Target, the heme-degrading monooxygenase HmoA from Listeriaceae: MHIETVSIEFETENKEKMLQSVAHHREEMAEFEGFLGYEVWLKEGVRKSTVMNVSRWASKEQFTVWMKQHRDFHRKMKRTGGGGGSELVVTRQTGSYEMI

Starting antibody Fv, with each chain numbered sequentially: VH: QVQLVQSGAEVKKPGSSVKVSCKASGGNFRTYVIHWVRQAPGQGLEWMGEIDVADDITDYNQRFKGRVTITADESTSTAYMELSSLRSEDTAVYYCAREDLGGDYYVIDIWGQGTLVTVSS VL: DIVMTQTPLSLSVTPGQPASISCRSSQSLQFWLFGRFLHWYLQKPGQSPQLLIYEASNRASGVPDRFSGSGSGTDFTLKISRVEAEDVGVYYCMQDHQYPDTFGQGTKLEIK

A model of the two together, with the target as the first chain:
Amino acid sequence: MHIETVSIEFETENKEKMLQSVAHHREEMAEFEGFLGYEVWLKEGVRKSTVMNVSRWASKEQFTVWMKQHRDFHRKMKRTGGGGGSELVVTRQTGSYEMI
Amino acid sequence: QVQLVQSGAEVKKPGSSVKVSCKASGGNFRTYVIHWVRQAPGQGLEWMGEIDVADDITDYNQRFKGRVTITADESTSTAYMELSSLRSEDTAVYYCAREDLGGDYYVIDIWGQGTLVTVSS
Amino acid sequence: DIVMTQTPLSLSVTPGQPASISCRSSQSLQFWLFGRFLHWYLQKPGQSPQLLIYEASNRASGVPDRFSGSGSGTDFTLKISRVEAEDVGVYYCMQDHQYPDTFGQGTKLEIK
Repeated sequence: MHIETVSIEFETENKEKMLQSVAHHREEMAEFEGFLGYEVWLKEGVRKSTVMNVSRWASKEQFTVWMKQHRDFHRKMKRTGGGGGSELVVTRQTGSYEMI
Repeated sequence: QVQLVQSGAEVKKPGSSVKVSCKASGGNFRTYVIHWVRQAPGQGLEWMGEIDVADDITDYNQRFKGRVTITADESTSTAYMELSSLRSEDTAVYYCAREDLGGDYYVIDIWGQGTLVTVSS
Repeated sequence: DIVMTQTPLSLSVTPGQPASISCRSSQSLQFWLFGRFLHWYLQKPGQSPQLLIYEASNRASGVPDRFSGSGSGTDFTLKISRVEAEDVGVYYCMQDHQYPDTFGQGTKLEIK
């Protein structure tokens, strides 16, 4: 079982927009073969907050297929002038793991 | 091995046009986005535009719109960039570069050798 | 247009010493939760540019592990843990998040 993590620090005032973005990504991933589950952990601070996104996949290959479609979507938005709304992110850290 | 080979150096007069070719080999040209980037002597890199070969869609840097035309010919695996109404400030090395939409990453990763275009009276 | 600002514009480094190059964008290069549309290129003297780092932190094939990239949002850094003579050239950051694609001004690395 393959685990992908994304820890996002953001300005606390943008919490609602950040949670909408997280929900959108969950919807995208849930349609893909090999998606097993998704958890979001929130650490809320006065000025800065963090979401830890944890996705579970049957394999790294199946996660990679999803990531390619995510890049295709970005390319489509770039052509139409859409910004994607990710200007909320202050810091971002990722991790890849295999569950034993 | 993927390779981009460009046409040779050119000397042009102001007001004329130049057309630079970029021949791809060793991969699947249809999945490429071919970018054109120029570099004036002693200067940095400037993106001019791109063509998505499969869908024949171009995107241009606005500062060149009206002067730049980018095309691709799948039958010869060759992309072209034509710059019209040349000025002396268009003197530069012109690069083609590929981004492969058939791969796992969408990034310019392979560059041609460059084509020097000199615009002088 | 997204403006890319590199600092410093030139570096002179003794072989074996570290180097660090900063790139700042006028807008975030982050697409939603995933994707950082910031890449690093090296142009060695007399050569075409070559890809070093894609999506802020991933080394391109064949790039030595002494090169590393980091950052997110608008602030990005390229580091060379130990500079070697072959690392001489001009380093560019580049964004492909919004049209037109844009490059930083370049950072010239020289050996002291």

All structures and binding effects described here were computed from predicted interfaces, and none was measured.

The first mutant carried light p.Ser28His in CDR-L1, where the serine had rested against target Glu87. It was predicted to bind worse than the starting design, which remained the parent sequence. The histidine could not be placed reliably, so any explanation is tentative, but its ring may have been too bulky beside this target loop.

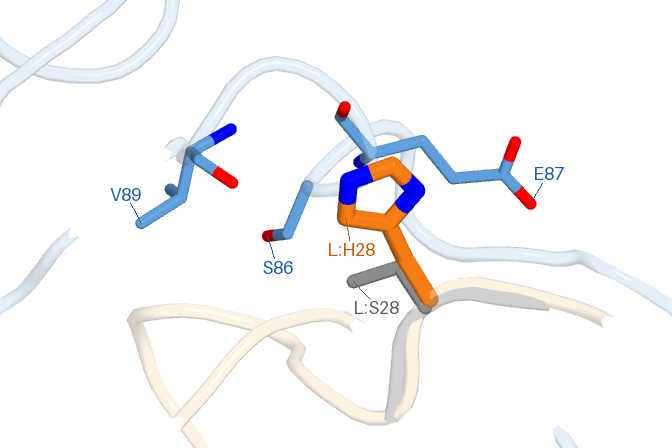
Light p.Ser28His laid onto the parent's pose near target Ser86, Glu87 and Val89, with the old side chain in gray, the new one in orange and target residues in blue. In every panel, a dashed line is a polar contact in that particular model; a bond that most other predictions lack is treated as absent in the text.

Heavy p.Glu50Trp replaced a CDR-H2 glutamate that formed a salt bridge with target Arg75. In its presence, modelled binding appeared diminished, and the parent sequence stayed. No dependable pose emerged. Losing the charge pair and having to accommodate a large indole were both plausible costs.

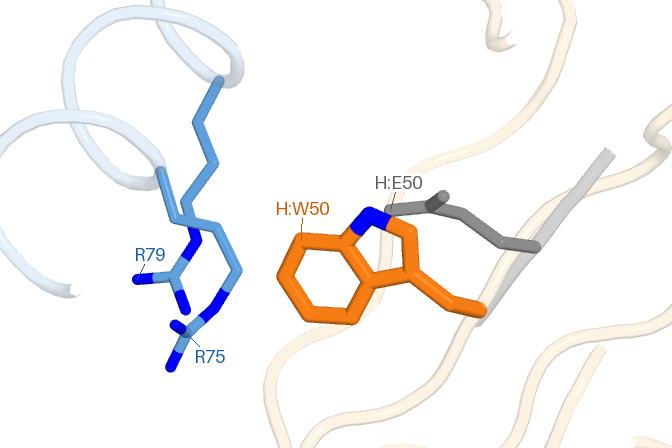
Heavy p.Glu50Trp with target Arg75 and Arg79.

Light p.Leu33Val altered a CDR-L1 leucine that lay against target Ile8, Val22 and His25 and made a backbone hydrogen bond to target Arg92. The computed verdict was that binding worsened relative to the parent sequence. The valine's contacts were uncertain, although a shorter, beta-branched side chain probably reached less far into this largely nonpolar patch between strand and helix.

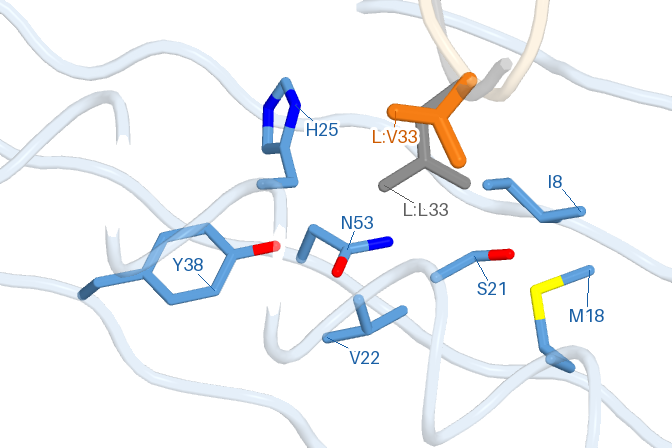
Light p.Leu33Val with target Ile8, Met18, Val22, His25 and their neighbours.

In CDR-L3, light p.Tyr99Glu exchanged a tyrosine that leaned on target Lys78 and Arg79. This mutant was predicted to associate less readily than the parent sequence, and its bound arrangement was unresolved. An acid might seem a natural partner for these basic residues, but the ring's contact with their long aliphatic stems may have been worth more than an exposed charge pair.

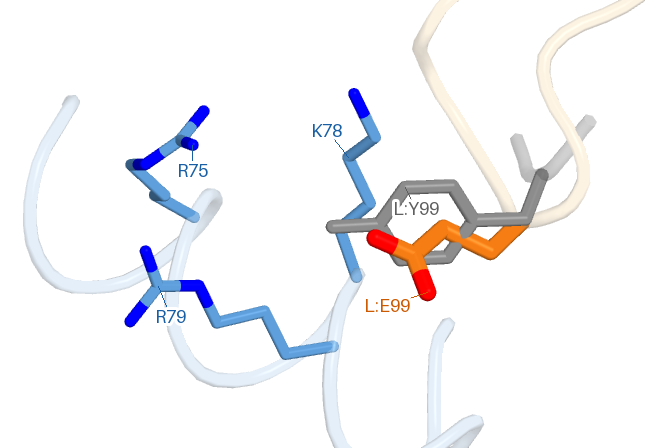
Light p.Tyr99Glu with target Arg75, Lys78 and Arg79.

Light p.Glu55Trp changed the CDR-L2 glutamate that was salt-bridged to target Arg71. Were it adopted, the target was expected to be held more weakly, so the parent sequence was retained. The model gave no trustworthy position for the tryptophan. An indole can stack on arginine, but here that presumably could not make up for the missing negative charge.

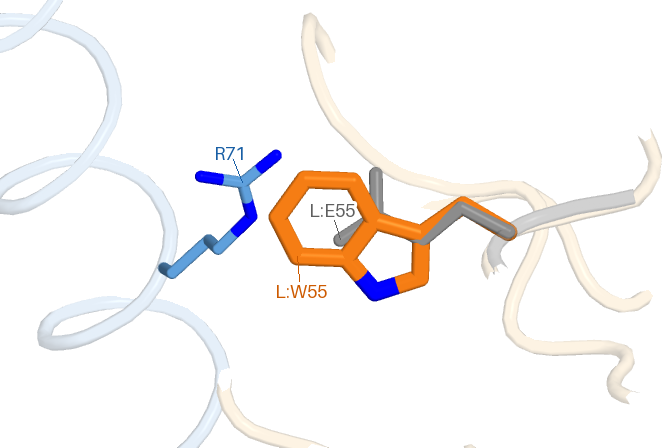
Light p.Glu55Trp laid onto the parent's pose beside target Arg71.

Light p.His97Phe replaced a CDR-L3 histidine that hydrogen-bonded to target His74 through both backbone and side chain. The mutant was dropped, with predicted binding worse than that of the parent sequence. Its contacts could not be assigned with confidence. Phenylalanine offers a ring without hydrogen-bonding nitrogens, which suggested that the polar contact mattered.

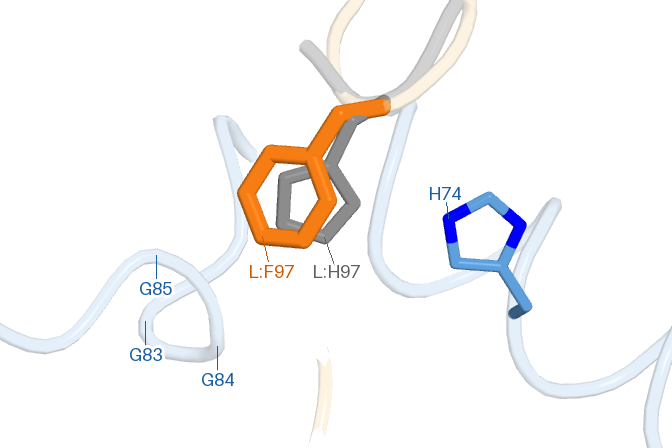
Light p.His97Phe with target His74, Gly83, Gly84 and Gly85.

Light p.Phe31Tyr added a hydroxyl to a CDR-L1 ring nestled among target His70, Phe73, His74, Met77 and Gly84. With this replacement, computed binding appeared weaker than for the parent sequence. The prediction did not settle on a pose. The hydroxyl may have lacked either room or a hydrogen-bond partner against this face of the helix.

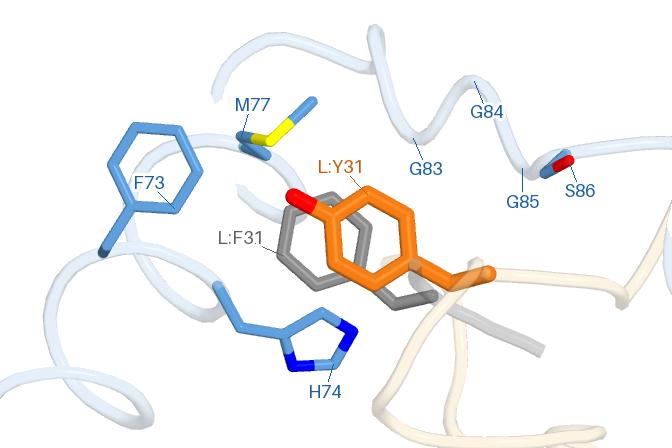
Light p.Phe31Tyr with target Phe73, His74, Met77 and the loop from Gly83 to Ser86.

Light p.His97Lys returned to the histidine that hydrogen-bonded to target His74. Predicted binding worsened against the parent sequence, and no reliable geometry was obtained. Lysine can donate hydrogen bonds but is flexible and charged. Taken with the phenylalanine mutant, this suggested that the site preferred a compact ring and hydrogen bonding in the same side chain.

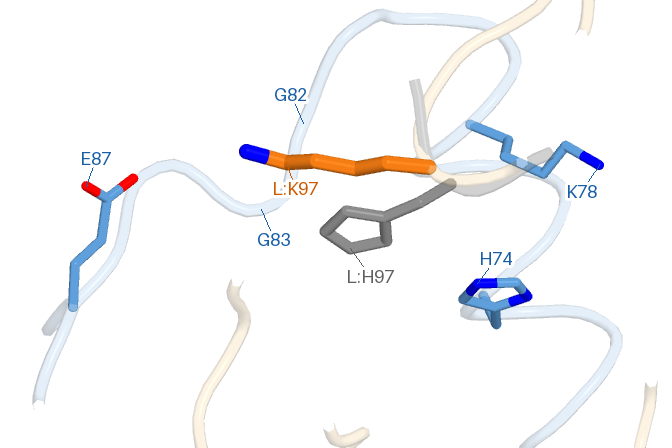
Light p.His97Lys with target His74, Lys78, Gly82, Gly83 and Glu87.

Light p.Gly35Leu put a side chain on a CDR-L1 glycine that only grazed target Arg92. The mutant was predicted to associate more readily and became the parent sequence. Light Leu35 settled against target Met67, His70 and Arg71. Elsewhere, heavy Asp104 gained contact with target Thr64, and light Phe31 lost contact with target Gly84. The likely benefit was that leucine covered helix surface that glycine could not reach.

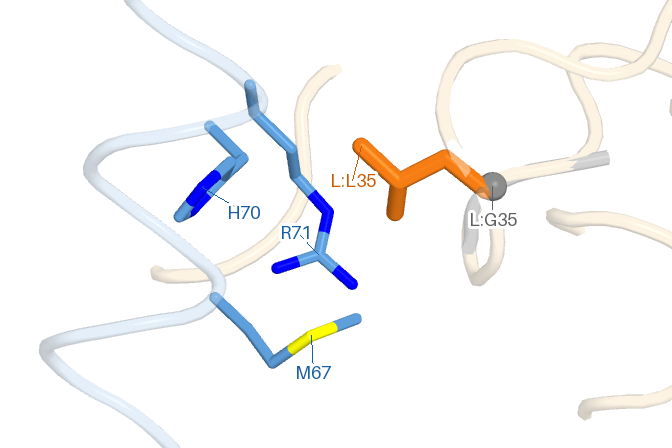
Light p.Gly35Leu with target Met67, His70 and Arg71.

On that background, light p.Phe37Tyr modified a CDR-L1 ring that sat against target His74. If adopted, it was expected to loosen the hold on the target, and it was not kept. The tyrosine still met target His74, but the pose shifted. Heavy Glu99 gained a salt bridge to target Arg71, heavy Tyr106 reached target Met67, and light Gln30 hydrogen-bonded to the backbone of target Ser86. Meanwhile, target Arg79 lost its salt bridges to heavy Asp52 and Asp55 and its contact with heavy Ile57. Accommodating the hydroxyl may therefore have cost CDR-H2 its grip.

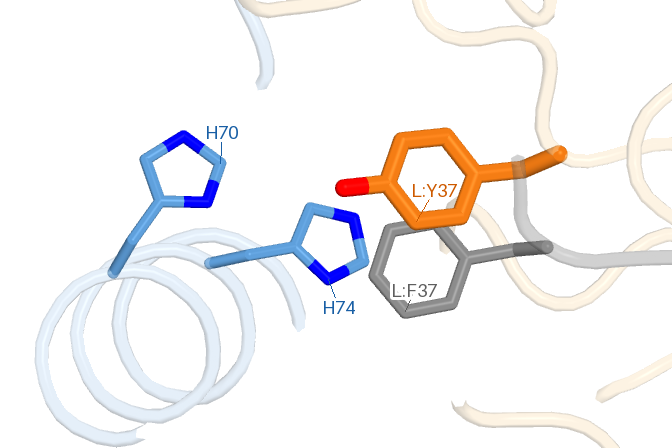
Light p.Phe37Tyr with target His70 and His74.

Heavy p.Asp59Val replaced a CDR-H2 aspartate in marginal contact with target Arg79. The mutant brought neither gain nor loss in predicted binding, and the parent sequence stood. Valine made no persistent contact with the target, consistent with a peripheral position whose charge contributed little.

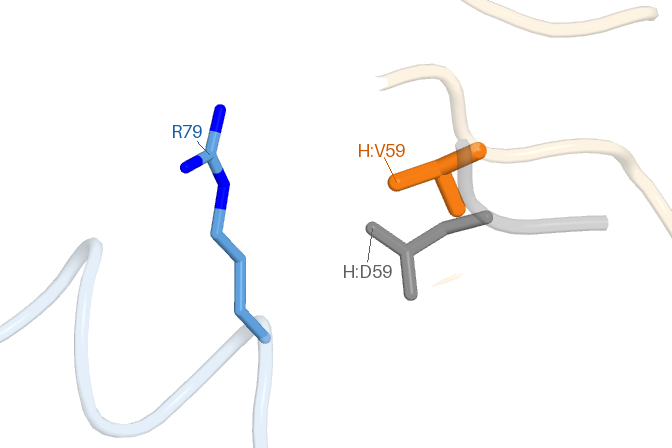
Heavy p.Asp59Val with target Arg79.

Light p.Trp32Gly removed a CDR-L1 indole that, in the current parent sequence, hydrogen-bonded to target His25 and pressed against target His25, Trp66, Met67 and His70. In its presence, modelled binding appeared enhanced, and it was carried forward with light p.Gly35Leu. The glycine merely brushed target His25 and Val89. Light Phe31 gained contact with target His70, heavy Tyr106 traded packing against target Lys68 for a hydrogen bond, and light Leu33 lost its backbone bond to target Arg92. These contacts did not readily explain the gain. Since light Trp32 and Leu35 had both touched target Met67 and His70, glycine may have relieved crowding or let the loop relax.

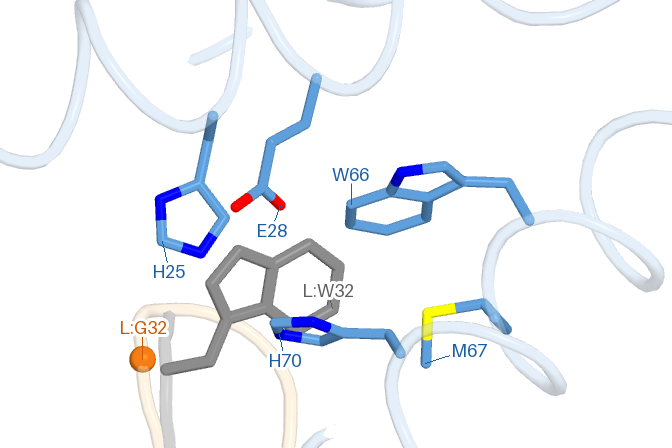
Light p.Trp32Gly with target His25, Glu28, Trp66, Met67 and His70.

Light p.Phe34Trp enlarged a CDR-L1 residue that contacted target Val6, His25, Met29, Trp66 and Met67 and made a backbone hydrogen bond to target Arg92. The computed verdict was improved binding, and this mutant became the parent sequence. Tryptophan kept the backbone bond and the packing, except against target His25, and extended to target Glu4, Thr5, Phe63 and Thr94. The larger ring probably filled the space between the target's strands and helices more completely.

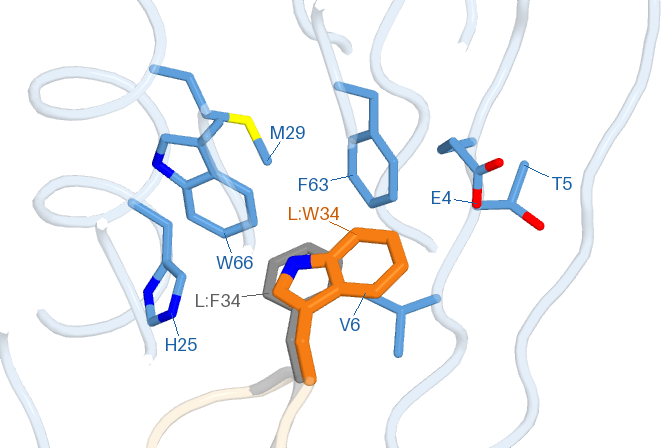
Light p.Phe34Trp with target Glu4, Thr5, Val6, His25, Met29, Phe63 and Trp66.

In CDR-H3, heavy p.Tyr106Asn replaced a tyrosine that hydrogen-bonded to target Lys68 and Asp72 and lay along those residues, Arg71 and Arg75. The mutant was predicted to associate about as readily as the parent sequence and was not carried forward. Asparagine retained only the hydrogen bond to target Lys68. Salt bridges appeared from heavy Glu50 to target Arg75 and from heavy Asp59 to target Arg79, and may have offset the lost packing.

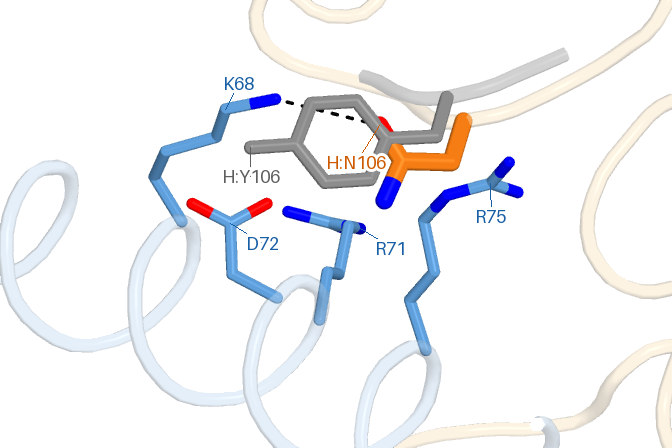
Heavy p.Tyr106Asn with target Lys68, Arg71, Asp72 and Arg75.

Heavy p.Asp52Ser changed a CDR-H2 aspartate that formed salt bridges with target Arg75 and Arg79. Were it adopted, the target was expected to be held about as tightly, so the parent sequence stayed. Serine hydrogen-bonded to target Arg79, and light Ser28 picked up contact with target Glu87. A neutral polar group may have sufficed because heavy Asp55 still offered that arginine a countercharge.

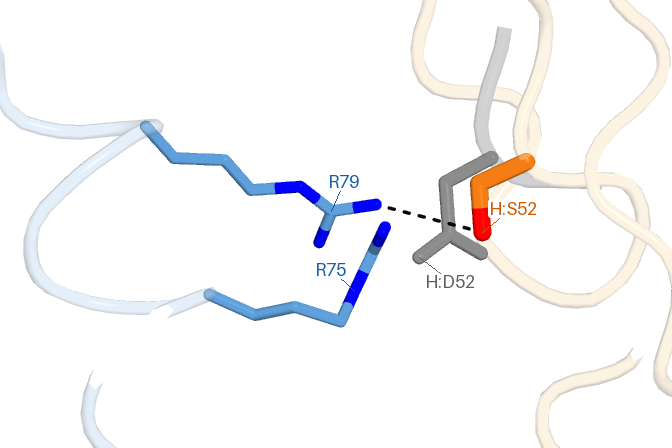
Heavy p.Asp52Ser with target Arg75 and Arg79.

Light p.Gln98Asn shortened a CDR-L3 glutamine that skimmed target Lys78, Gly83, Gly84 and Gly85. The mutant showed no real predicted gain or loss, leaving the parent sequence in place. Asparagine made similarly faint contact with target Lys78, Gly83 and Gly84, so neither amide seemed to contribute much.

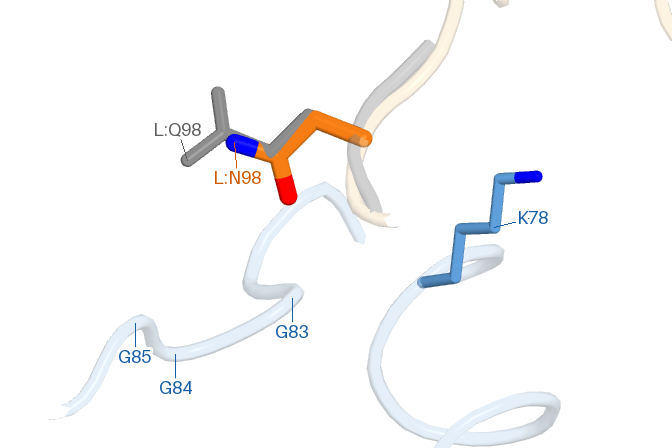
Light p.Gln98Asn with target Lys78, Gly83, Gly84 and Gly85.

Light p.Phe37Ala trimmed the CDR-L1 side chain that rested on target His74 to a methyl group. With this replacement, predicted binding appeared diminished relative to the parent sequence. Alanine scarcely reached target His74. Light Leu35 moved from target His70 to His74, and light Ser72 gained contact with target Arg92. Light Gln30 lost its backbone hydrogen bond with target Ser86, and light Trp34 lost contact with target Thr94. Together with the tyrosine mutant, this suggested that a plain phenyl ring helped to seat the surrounding interface.

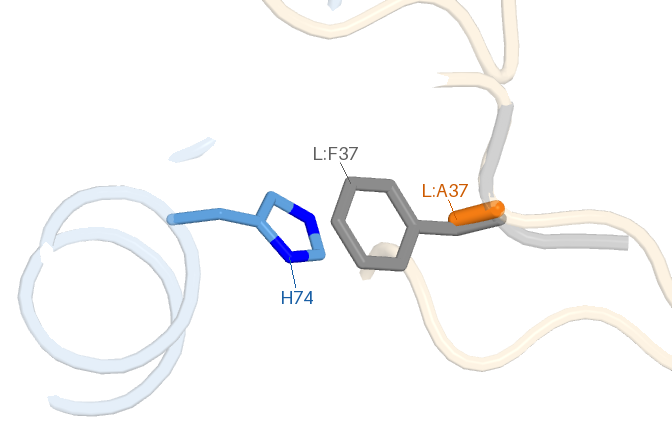
Light p.Phe37Ala with target His74.

The best design overall was light p.Trp32Gly/p.Phe34Trp/p.Gly35Leu. It was predicted to bind far better than the starting design, and its interface was modelled with confidence.

Final sequence: VH: QVQLVQSGAEVKKPGSSVKVSCKASGGNFRTYVIHWVRQAPGQGLEWMGEIDVADDITDYNQRFKGRVTITADESTSTAYMELSSLRSEDTAVYYCAREDLGGDYYVIDIWGQGTLVTVSS VL: DIVMTQTPLSLSVTPGQPASISCRSSQSLQFGLWLRFLHWYLQKPGQSPQLLIYEASNRASGVPDRFSGSGSGTDFTLKISRVEAEDVGVYYCMQDHQYPDTFGQGTKLEIK

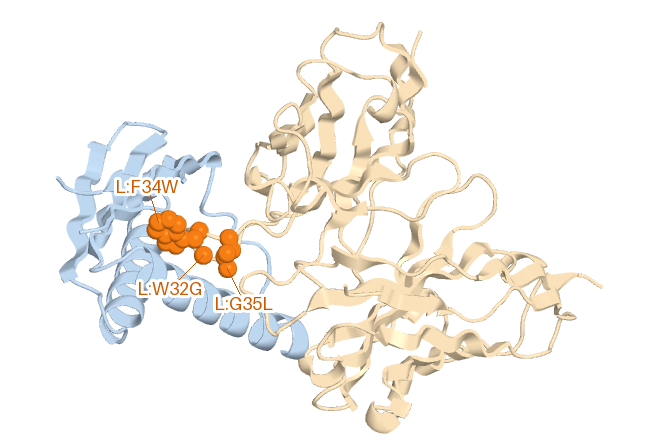
The whole final complex, with the target in pale blue, the binder in pale orange and light p.Trp32Gly/p.Phe34Trp/p.Gly35Leu marked by orange spheres.

Against this target, the predictions favored a closely fitted, hydrophobic CDR-L1. That meant a large aromatic at light 34 beside target Val6, Met29, Phe63 and Trp66, leucine at light 33 against target Ile8 and Val22, and leucine at light 35 against target Met67, His70 and Arg71. Phenylalanine was preferred at light 31 and 37, around target His74. Glycine was favored over tryptophan at light 32, a comparison made only with light Leu35 present.

Along the target's basic helix, the predictions favored histidine at light 97 for target His74, tyrosine at light 99 for target Lys78, and glutamate at light 55 for target Arg71. Glutamate was also preferred to tryptophan at heavy 50, although its salt bridge was absent from the final model. Heavy Asp55 and light Asp101 paired with target Arg79 and Lys78, respectively, but were never varied. Heavy 52, 59 and 106 and light 98 tolerated the replacements tried.

The predictions argued against adding hydroxyls at light 31 or 37, shortening light 33 or 37, and placing histidine at light 28. They also disfavored phenylalanine or lysine at light 97, glutamate at light 99, and tryptophan in place of the acids at heavy 50 and light 55.